Recognition of XisI by an antibody Fv

The target is the XisI protein of a Nostoc cyanobacterium, and the sequence used here may represent one domain of it. Its binding site is formed by helices and adjoining loops.

Target sequence: MDRVDRYRQNVRDFLENFAADDPEAQLIFDNERDRYLVMHNGWRGEYRIYGCAMQLDLIEGKVWIQHNSTEIFIDRELIGRGVAPQDIVLGFRSPSVRERLAAALLKDVGNKP

The binder pairs heavy (HC) and light (LC) variable domains, each numbered sequentially along the chain shown.

Starting design: VH: QVQLKQSDAELVKPGASVKISCKASGYSFSRGDYHWVKQKPEQGLDWIGYIRPATGKIKYNEKFKDKVTLTADKSSSTASMHLNSLTSEDSAVYFCKRQYSFDRYWGQGTTLTVSS VL: DILMTQSHKFMSTSVGDRVSITCKASQDIDNFLAWYQQKPGRSPKVLIYSVSFRYTGVPDRFTGSGSGTDFTLTISNVQSEDLTDYFCQQFDPNTQTFGVGTKLELK

Predicted complex (target, then binder):
């Protein structure tokens, strides 16, 4: 099993476990295009519950966190499942913010005691 | 916190069957994969397989697929392992392990002794 | 299946020393590697997950390193409670395999 197949399986496993026992959660997996979503869809009394909770994409061998409206630290969850930190992209951040974060990480690694 | 309580030690005769249980508390039972591991004295750890209560997915190590059946009961928050056709080679300590992301919580182990 | 080899079943050390325990995978396992400590009669406890990440409450003297096929658990400033068994484990999504373990003993 190559790295990207491991990442696909980890992303699906994470989202399946996240949605466990949640009747409002709908898993939407496009395995062909590597787009993986959890939608909340339901009702609480007269109140409509509808929206994307999480979207994870695989793009060029990396796991992109495109959306997270939850309190879950998705990057930590993925790292715990074996996804390399450098292969995780914070897609919900702008390109300029991601570039600054990458530069700060390289500086910290070079300067760590 | 998360706790996994396994059933008590078993002394059984060859040819019998046994069920080892693993009861979870302190978190949602359905979140996680419940792995089973065999440990014999002076030998390493052998992975038996896992069950995912959230979906009912089960995976067996090929060398145990004819020996073991894994089940999960959400209503009692219990994962169980059934071993059949017991022989002296099945004498070991058996652990359940909950794996969820970075968490790897182990039960206390269940000693199985198969004796004539 | 992926074979995990710990080349030393026993290693001798002294309190205060630095010791490195090695683990080799029979094929590339990326970062899918964990380290466990097991005391006699006890269940394993996770020390390190995904090669280098310490589990909550694990002392800083435990560090993990490596990639691909070659992995190392290093214990700096060994304490008497550290003189026990250590296992590596690969946790590939399809299968899991363990090293046979390394027992750390007083020199």

On the target, the site takes in M1, helical residues from R3 to F18, the loop residues A20 and D21, and a helix and loop running from R76 to P85. All structures and effects on binding described here are computed predictions, not laboratory measurements. Each mutant is made from the running best and compared with it.

The first mutant combines HC R31K and LC F32Y. HC R31 hydrogen-bonds to the backbone of target N17 and F18 and rests against F18, while LC F32 lies against target R6, N10 and G82. For this pair, the model expects binding to rise greatly, and both substitutions enter the running best. HC K31 keeps the backbone bonds without the packing. LC Y32 keeps the ring contacts, reaches target R81 and hydrogen-bonds to N10, and LC P93 now meets target M1. A hydroxyl beside an amide is a plausible gain, but neither substitution is tested alone.

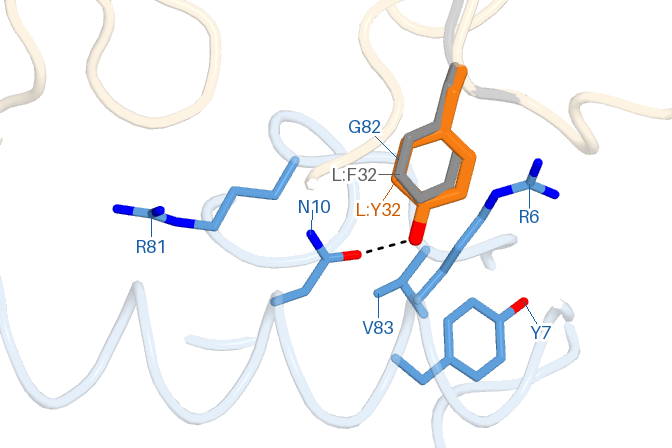
LC F32Y beside target R6, N10, R81 and G82, with the old side chain gray, the new one orange and target residues blue. These views use one predicted model apiece and draw its polar contacts as dashes; the text counts only contacts that most of the models share.

HC G32S alters a glycine whose backbone hydrogen-bonds to target N17. The G32S variant is predicted to lose much of its affinity and is discarded. The model cannot place it on the target with confidence. Glycine may allow a close approach or a backbone conformation that even a small side chain prevents.

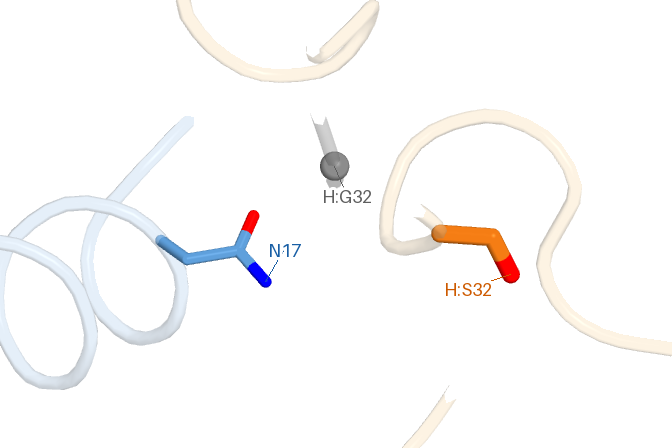
HC G32S beside target N17.

LC F53L replaces a ring in CDR-L2 that lies against target I79 and P85. Predicted binding goes down, so the phenylalanine stays. The leucine touches target V109 instead, and LC Y32 loses contact with target R81. A flat ring probably covers this nonpolar patch better than a branched chain does.

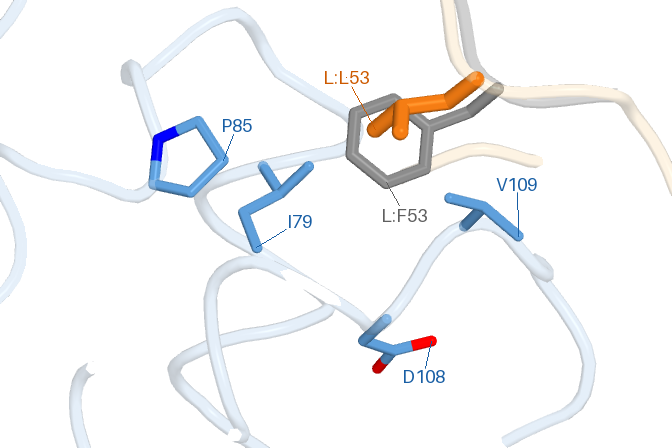
LC F53L with target I79, P85, D108 and V109.

LC I29V shortens a CDR-L1 residue that only grazes target R6. Here the model expects binding to hold, and the running best is unchanged. Valine grazes R6 too, which suggests that the missing carbon does little at the interface.

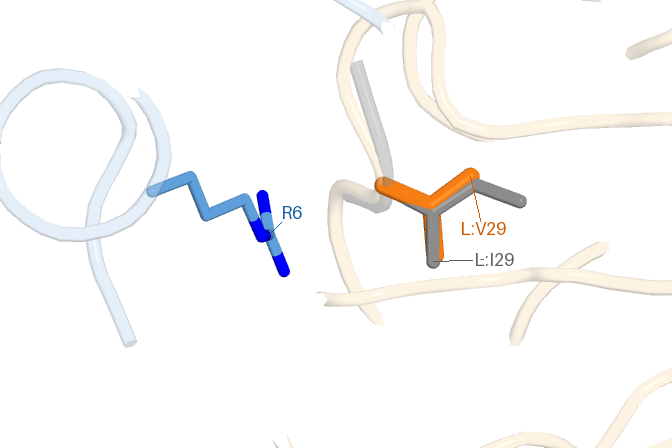
LC I29V near target R6.

LC D92Q removes the charge from a CDR-L3 residue that forms a salt bridge with target R6. The D92Q variant loses affinity in the prediction and is set aside. Glutamine still leans on R6, but the backbone bond from LC D28 to R6 disappears, as does the packing of LC D30 on target R3. The carboxylate may both balance the arginine's charge and hold it in position for other partners.

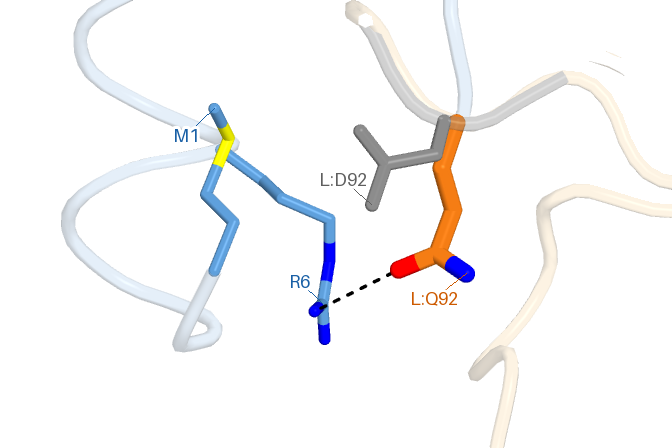
LC D92Q with target M1 and R6.

HC D33E lengthens an acidic CDR-H1 residue that makes only marginal contact with target N17. Modelled binding goes down sharply, and aspartate is retained. No reliable complex emerges, a result that so faint a contact does not explain. Since the charge is unchanged, side-chain length seems to matter.

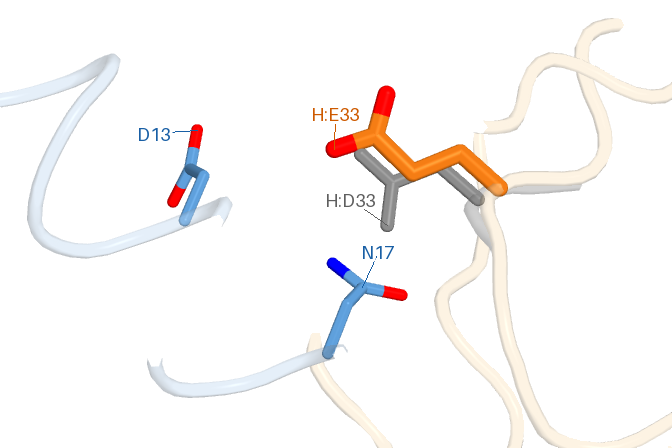
HC D33E near target D13 and N17.

LC Y32R and LC F91T together replace aromatic residues. LC Y32 covers target R6, N10, R81 and G82 and hydrogen-bonds to N10, while LC F91 rests on R81 and G82. The model expects binding to fall steeply, and neither substitution is kept. The binder docks differently, with LC R32 against target F73 and LC T91 just brushing target E71. Losing the rings, or bringing an arginine near the target's arginines, could be responsible, but the two changes cannot be separated.

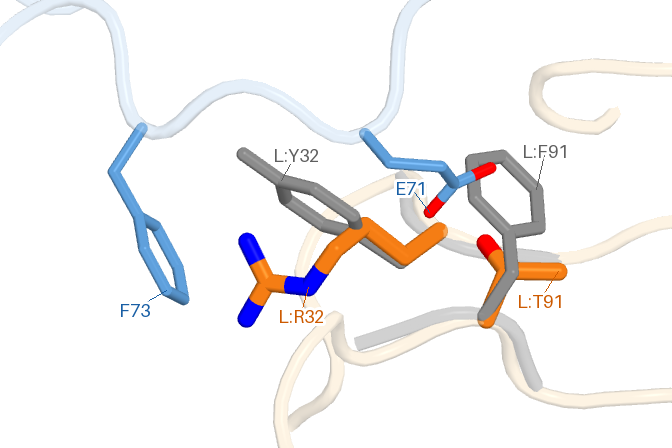
LC Y32R and LC F91T with target E71 and F73.

LC Y32N and LC S50Y exchange the same tyrosine for a small amide and enlarge a serine that hydrogen-bonds to the backbone of target I79. This variant is predicted to lose a great deal of affinity and is dropped. Its position on the target is uncertain. Asparagine offers less surface than tyrosine, and a ring at LC position 50 may crowd the target backbone, so either could contribute.

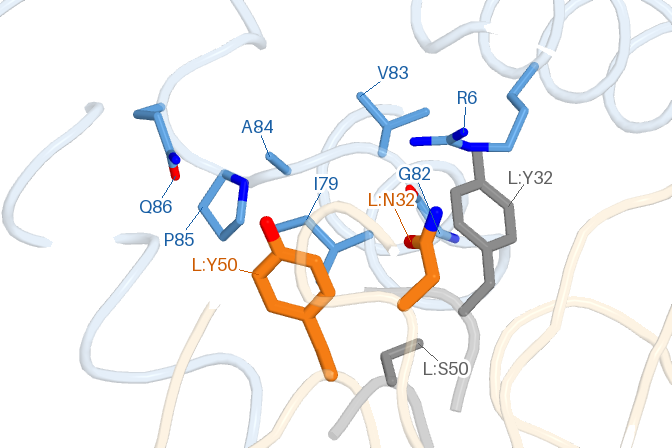
LC Y32N and LC S50Y with target R6, I79 and G82 through Q86.

HC G32S is next paired with LC I29V, altering both the glycine bonded to target N17 and the isoleucine at the fringe of target R6. Predicted binding drops far below that of the running best, which stands. Again no dependable placement is found. Given the single mutants, the serine is the likely cause, and the valine does not compensate.

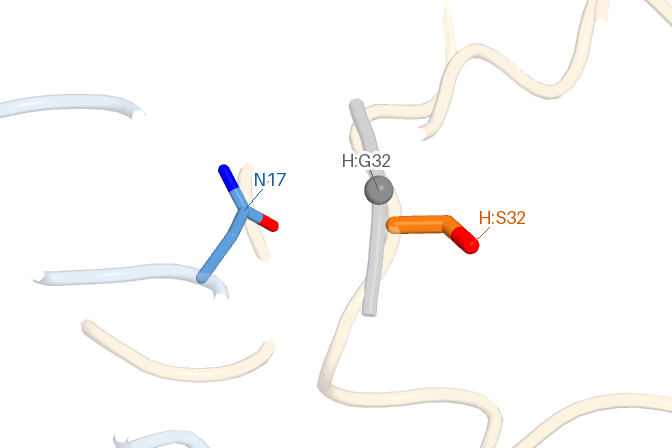
HC G32S next to target N17.

HC D33Q puts a neutral amide in place of the aspartate at the edge of target N17. The model expects binding to fall, and the substitution is not adopted. The binder takes another orientation, with the glutamine against target E71. Like glutamate, glutamine is longer than aspartate and may disturb the shape of the loop.

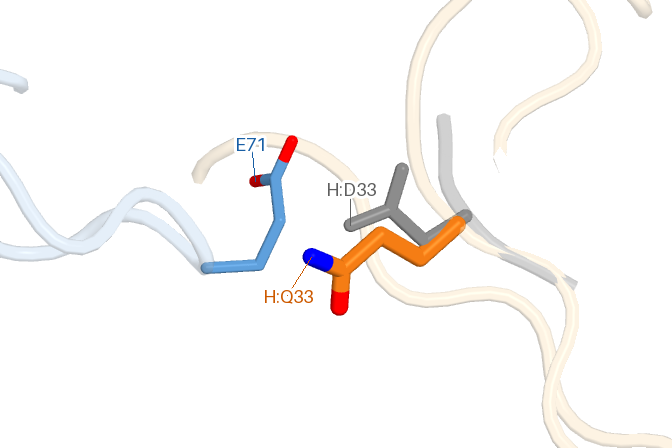
HC D33Q with target E71.

HC K31L replaces the lysine that hydrogen-bonds to the backbone of target N17 and F18. The K31L variant suffers a large loss of predicted affinity, so lysine remains. No convincing docked structure results. Both arginine and lysine can donate hydrogen bonds to backbone carbonyls near the end of a helix, and the inability of leucine's side chain to do so probably accounts for the loss.

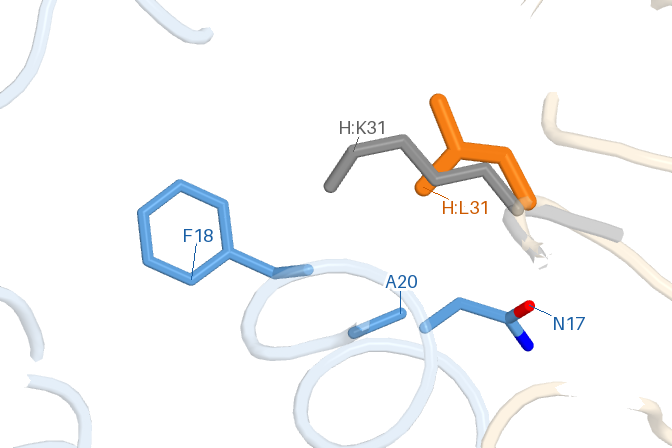
HC K31L with target N17, F18 and A20.

HC S30V and HC R104F change a serine hydrogen-bonded to target D21 and an arginine only loosely touching target G80. Computed binding stays about the same, and the pair is not carried forward. The valine rests on target A20 and D21, while the phenylalanine remains peripheral. The salt bridge to D21 passes from HC K74 to HC K31, HC S101 trades its bond to the backbone of target E77 for one to target R81, and HC T55 leaves target E16. These gains and losses may roughly cancel.

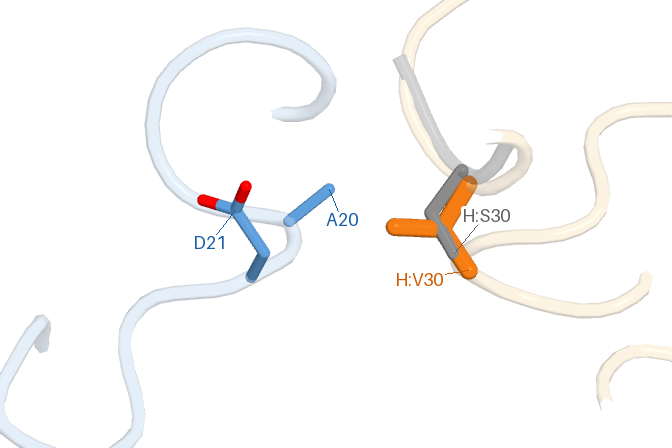
HC S30V with target A20 and D21.

HC D33R reverses the charge of the aspartate bordering target N17. The model expects binding to fall heavily, and the mutant is discarded. It yields no trustworthy complex. Although target D13 might seem to invite a positive partner, a long arginine may not fit where a short acid sits.

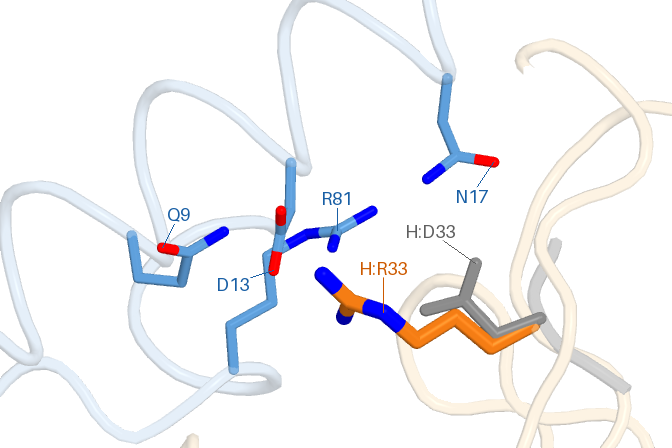
HC D33R with target Q9, D13, N17 and R81.

LC Y32E substitutes an acid for the ring that spans target R6, N10, R81 and G82. The Y32E variant is predicted to lose much affinity, and tyrosine is kept. Glutamate forms a salt bridge with R6 and still touches G82, but gives up N10 and R81. Elsewhere, HC R104 bonds to the backbone of target G80 and LC N31 meets target A84, while HC T55 and LC P93 lose target E16 and M1, respectively. An added ion pair apparently cannot replace the ring's broad coverage and its hydrogen bond.

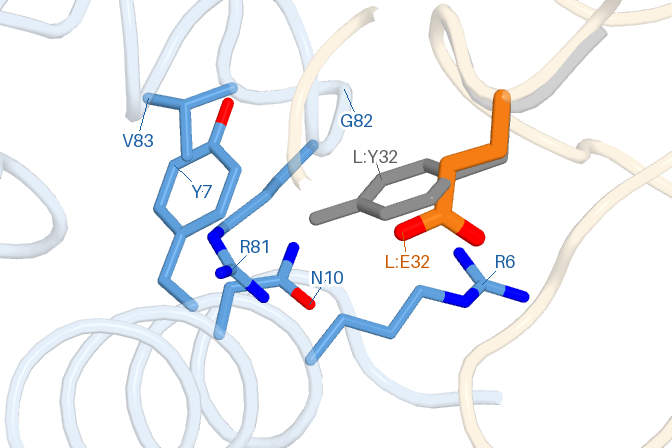
LC Y32E with target R6, N10, R81 and G82.

HC R52K changes a CDR-H2 arginine that lies against target D13 and forms salt bridges with D13 and E16. Predicted binding goes up, and this mutant becomes the running best. Lysine keeps only the bridge to D13. HC Y100 gains contact with target E77, while HC G32 loses its bond to target N17 and HC A54 leaves target A20. The contacts do not readily explain the gain, though a slimmer cation may let the loops settle more favorably.

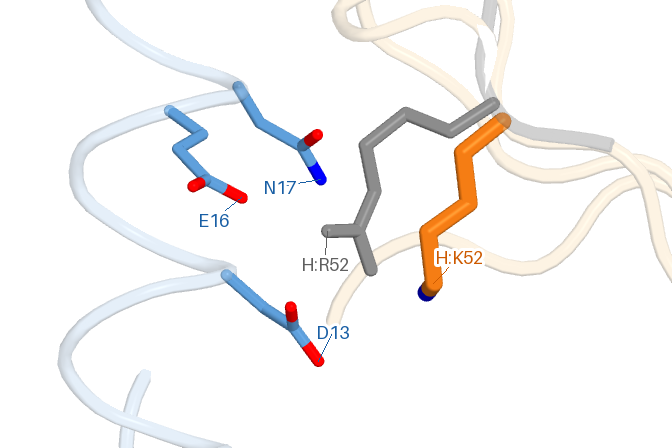
HC R52K with target D13, E16 and N17.

HC D33V places a branched, nonpolar side chain where aspartate skirts target N17. The model expects binding to fall markedly, and the running best keeps its aspartate. The binder shifts to a different arrangement, in which valine has no consistent target partner. With glutamate, glutamine and arginine also disfavored, the short carboxylate may be supporting the binder's own loop structure.

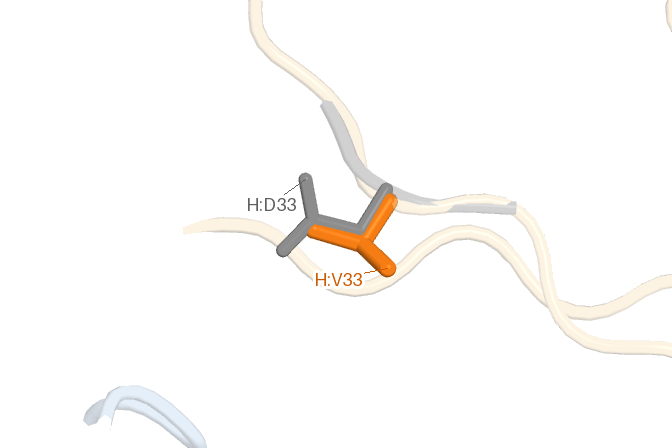
The old and new side chains of HC D33V.

HC F102K replaces a CDR-H3 ring in glancing contact with target R76 and G80. The F102K variant gains affinity in the prediction and becomes the running best. Lysine merely brushes G80, so direct contacts do not account for the gain. A charged side chain may simply suit a spot where the ring finds little to pack against.

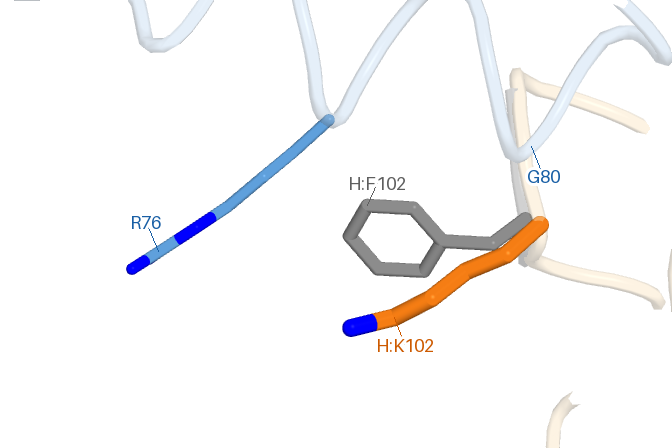
HC F102K near target R76 and G80.

The best design overall carries HC R31K, R52K and F102K together with LC F32Y. It is predicted to bind far better than the starting design, and its interface is modelled with confidence.

Final design: VH: QVQLKQSDAELVKPGASVKISCKASGYSFSKGDYHWVKQKPEQGLDWIGYIKPATGKIKYNEKFKDKVTLTADKSSSTASMHLNSLTSEDSAVYFCKRQYSKDRYWGQGTTLTVSS VL: DILMTQSHKFMSTSVGDRVSITCKASQDIDNYLAWYQQKPGRSPKVLIYSVSFRYTGVPDRFTGSGSGTDFTLTISNVQSEDLTDYFCQQFDPNTQTFGVGTKLELK

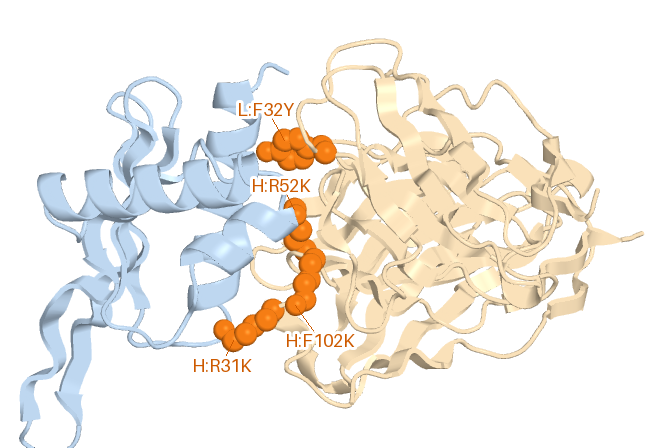
The whole final complex, with the target pale blue, the binder pale orange and side chains that differ from the start as orange spheres.

On this target, the predictions favor acids at LC D30 and D92 facing target R3 and R6, and aromatic cover nearby: LC Y32 across target R6, N10, R81 and G82, LC F91 on R81 and G82, and LC F53 on I79 and P85. LC S50 bonds to the backbone of target I79, and HC Y100 and S101 engage target E77, although these roles, like those of LC D30 and F91, are not tested singly. Lysines suit the other side of the site, where HC K31 bonds to the backbone of target N17 and F18, and HC K52, K57 and K74 pair with target D13, E16 and D21, respectively. Lysine is also preferred to phenylalanine at the peripheral HC position 102.

The predictions disfavor a nonpolar side chain at HC 31, adding a side chain at HC G32, neutralizing LC D92, and giving up the ring at LC 32 or 53, even for a salt bridge in the case of LC 32. They also favor leaving HC D33 alone, since every replacement tried lowers predicted binding despite how lightly it touches the target.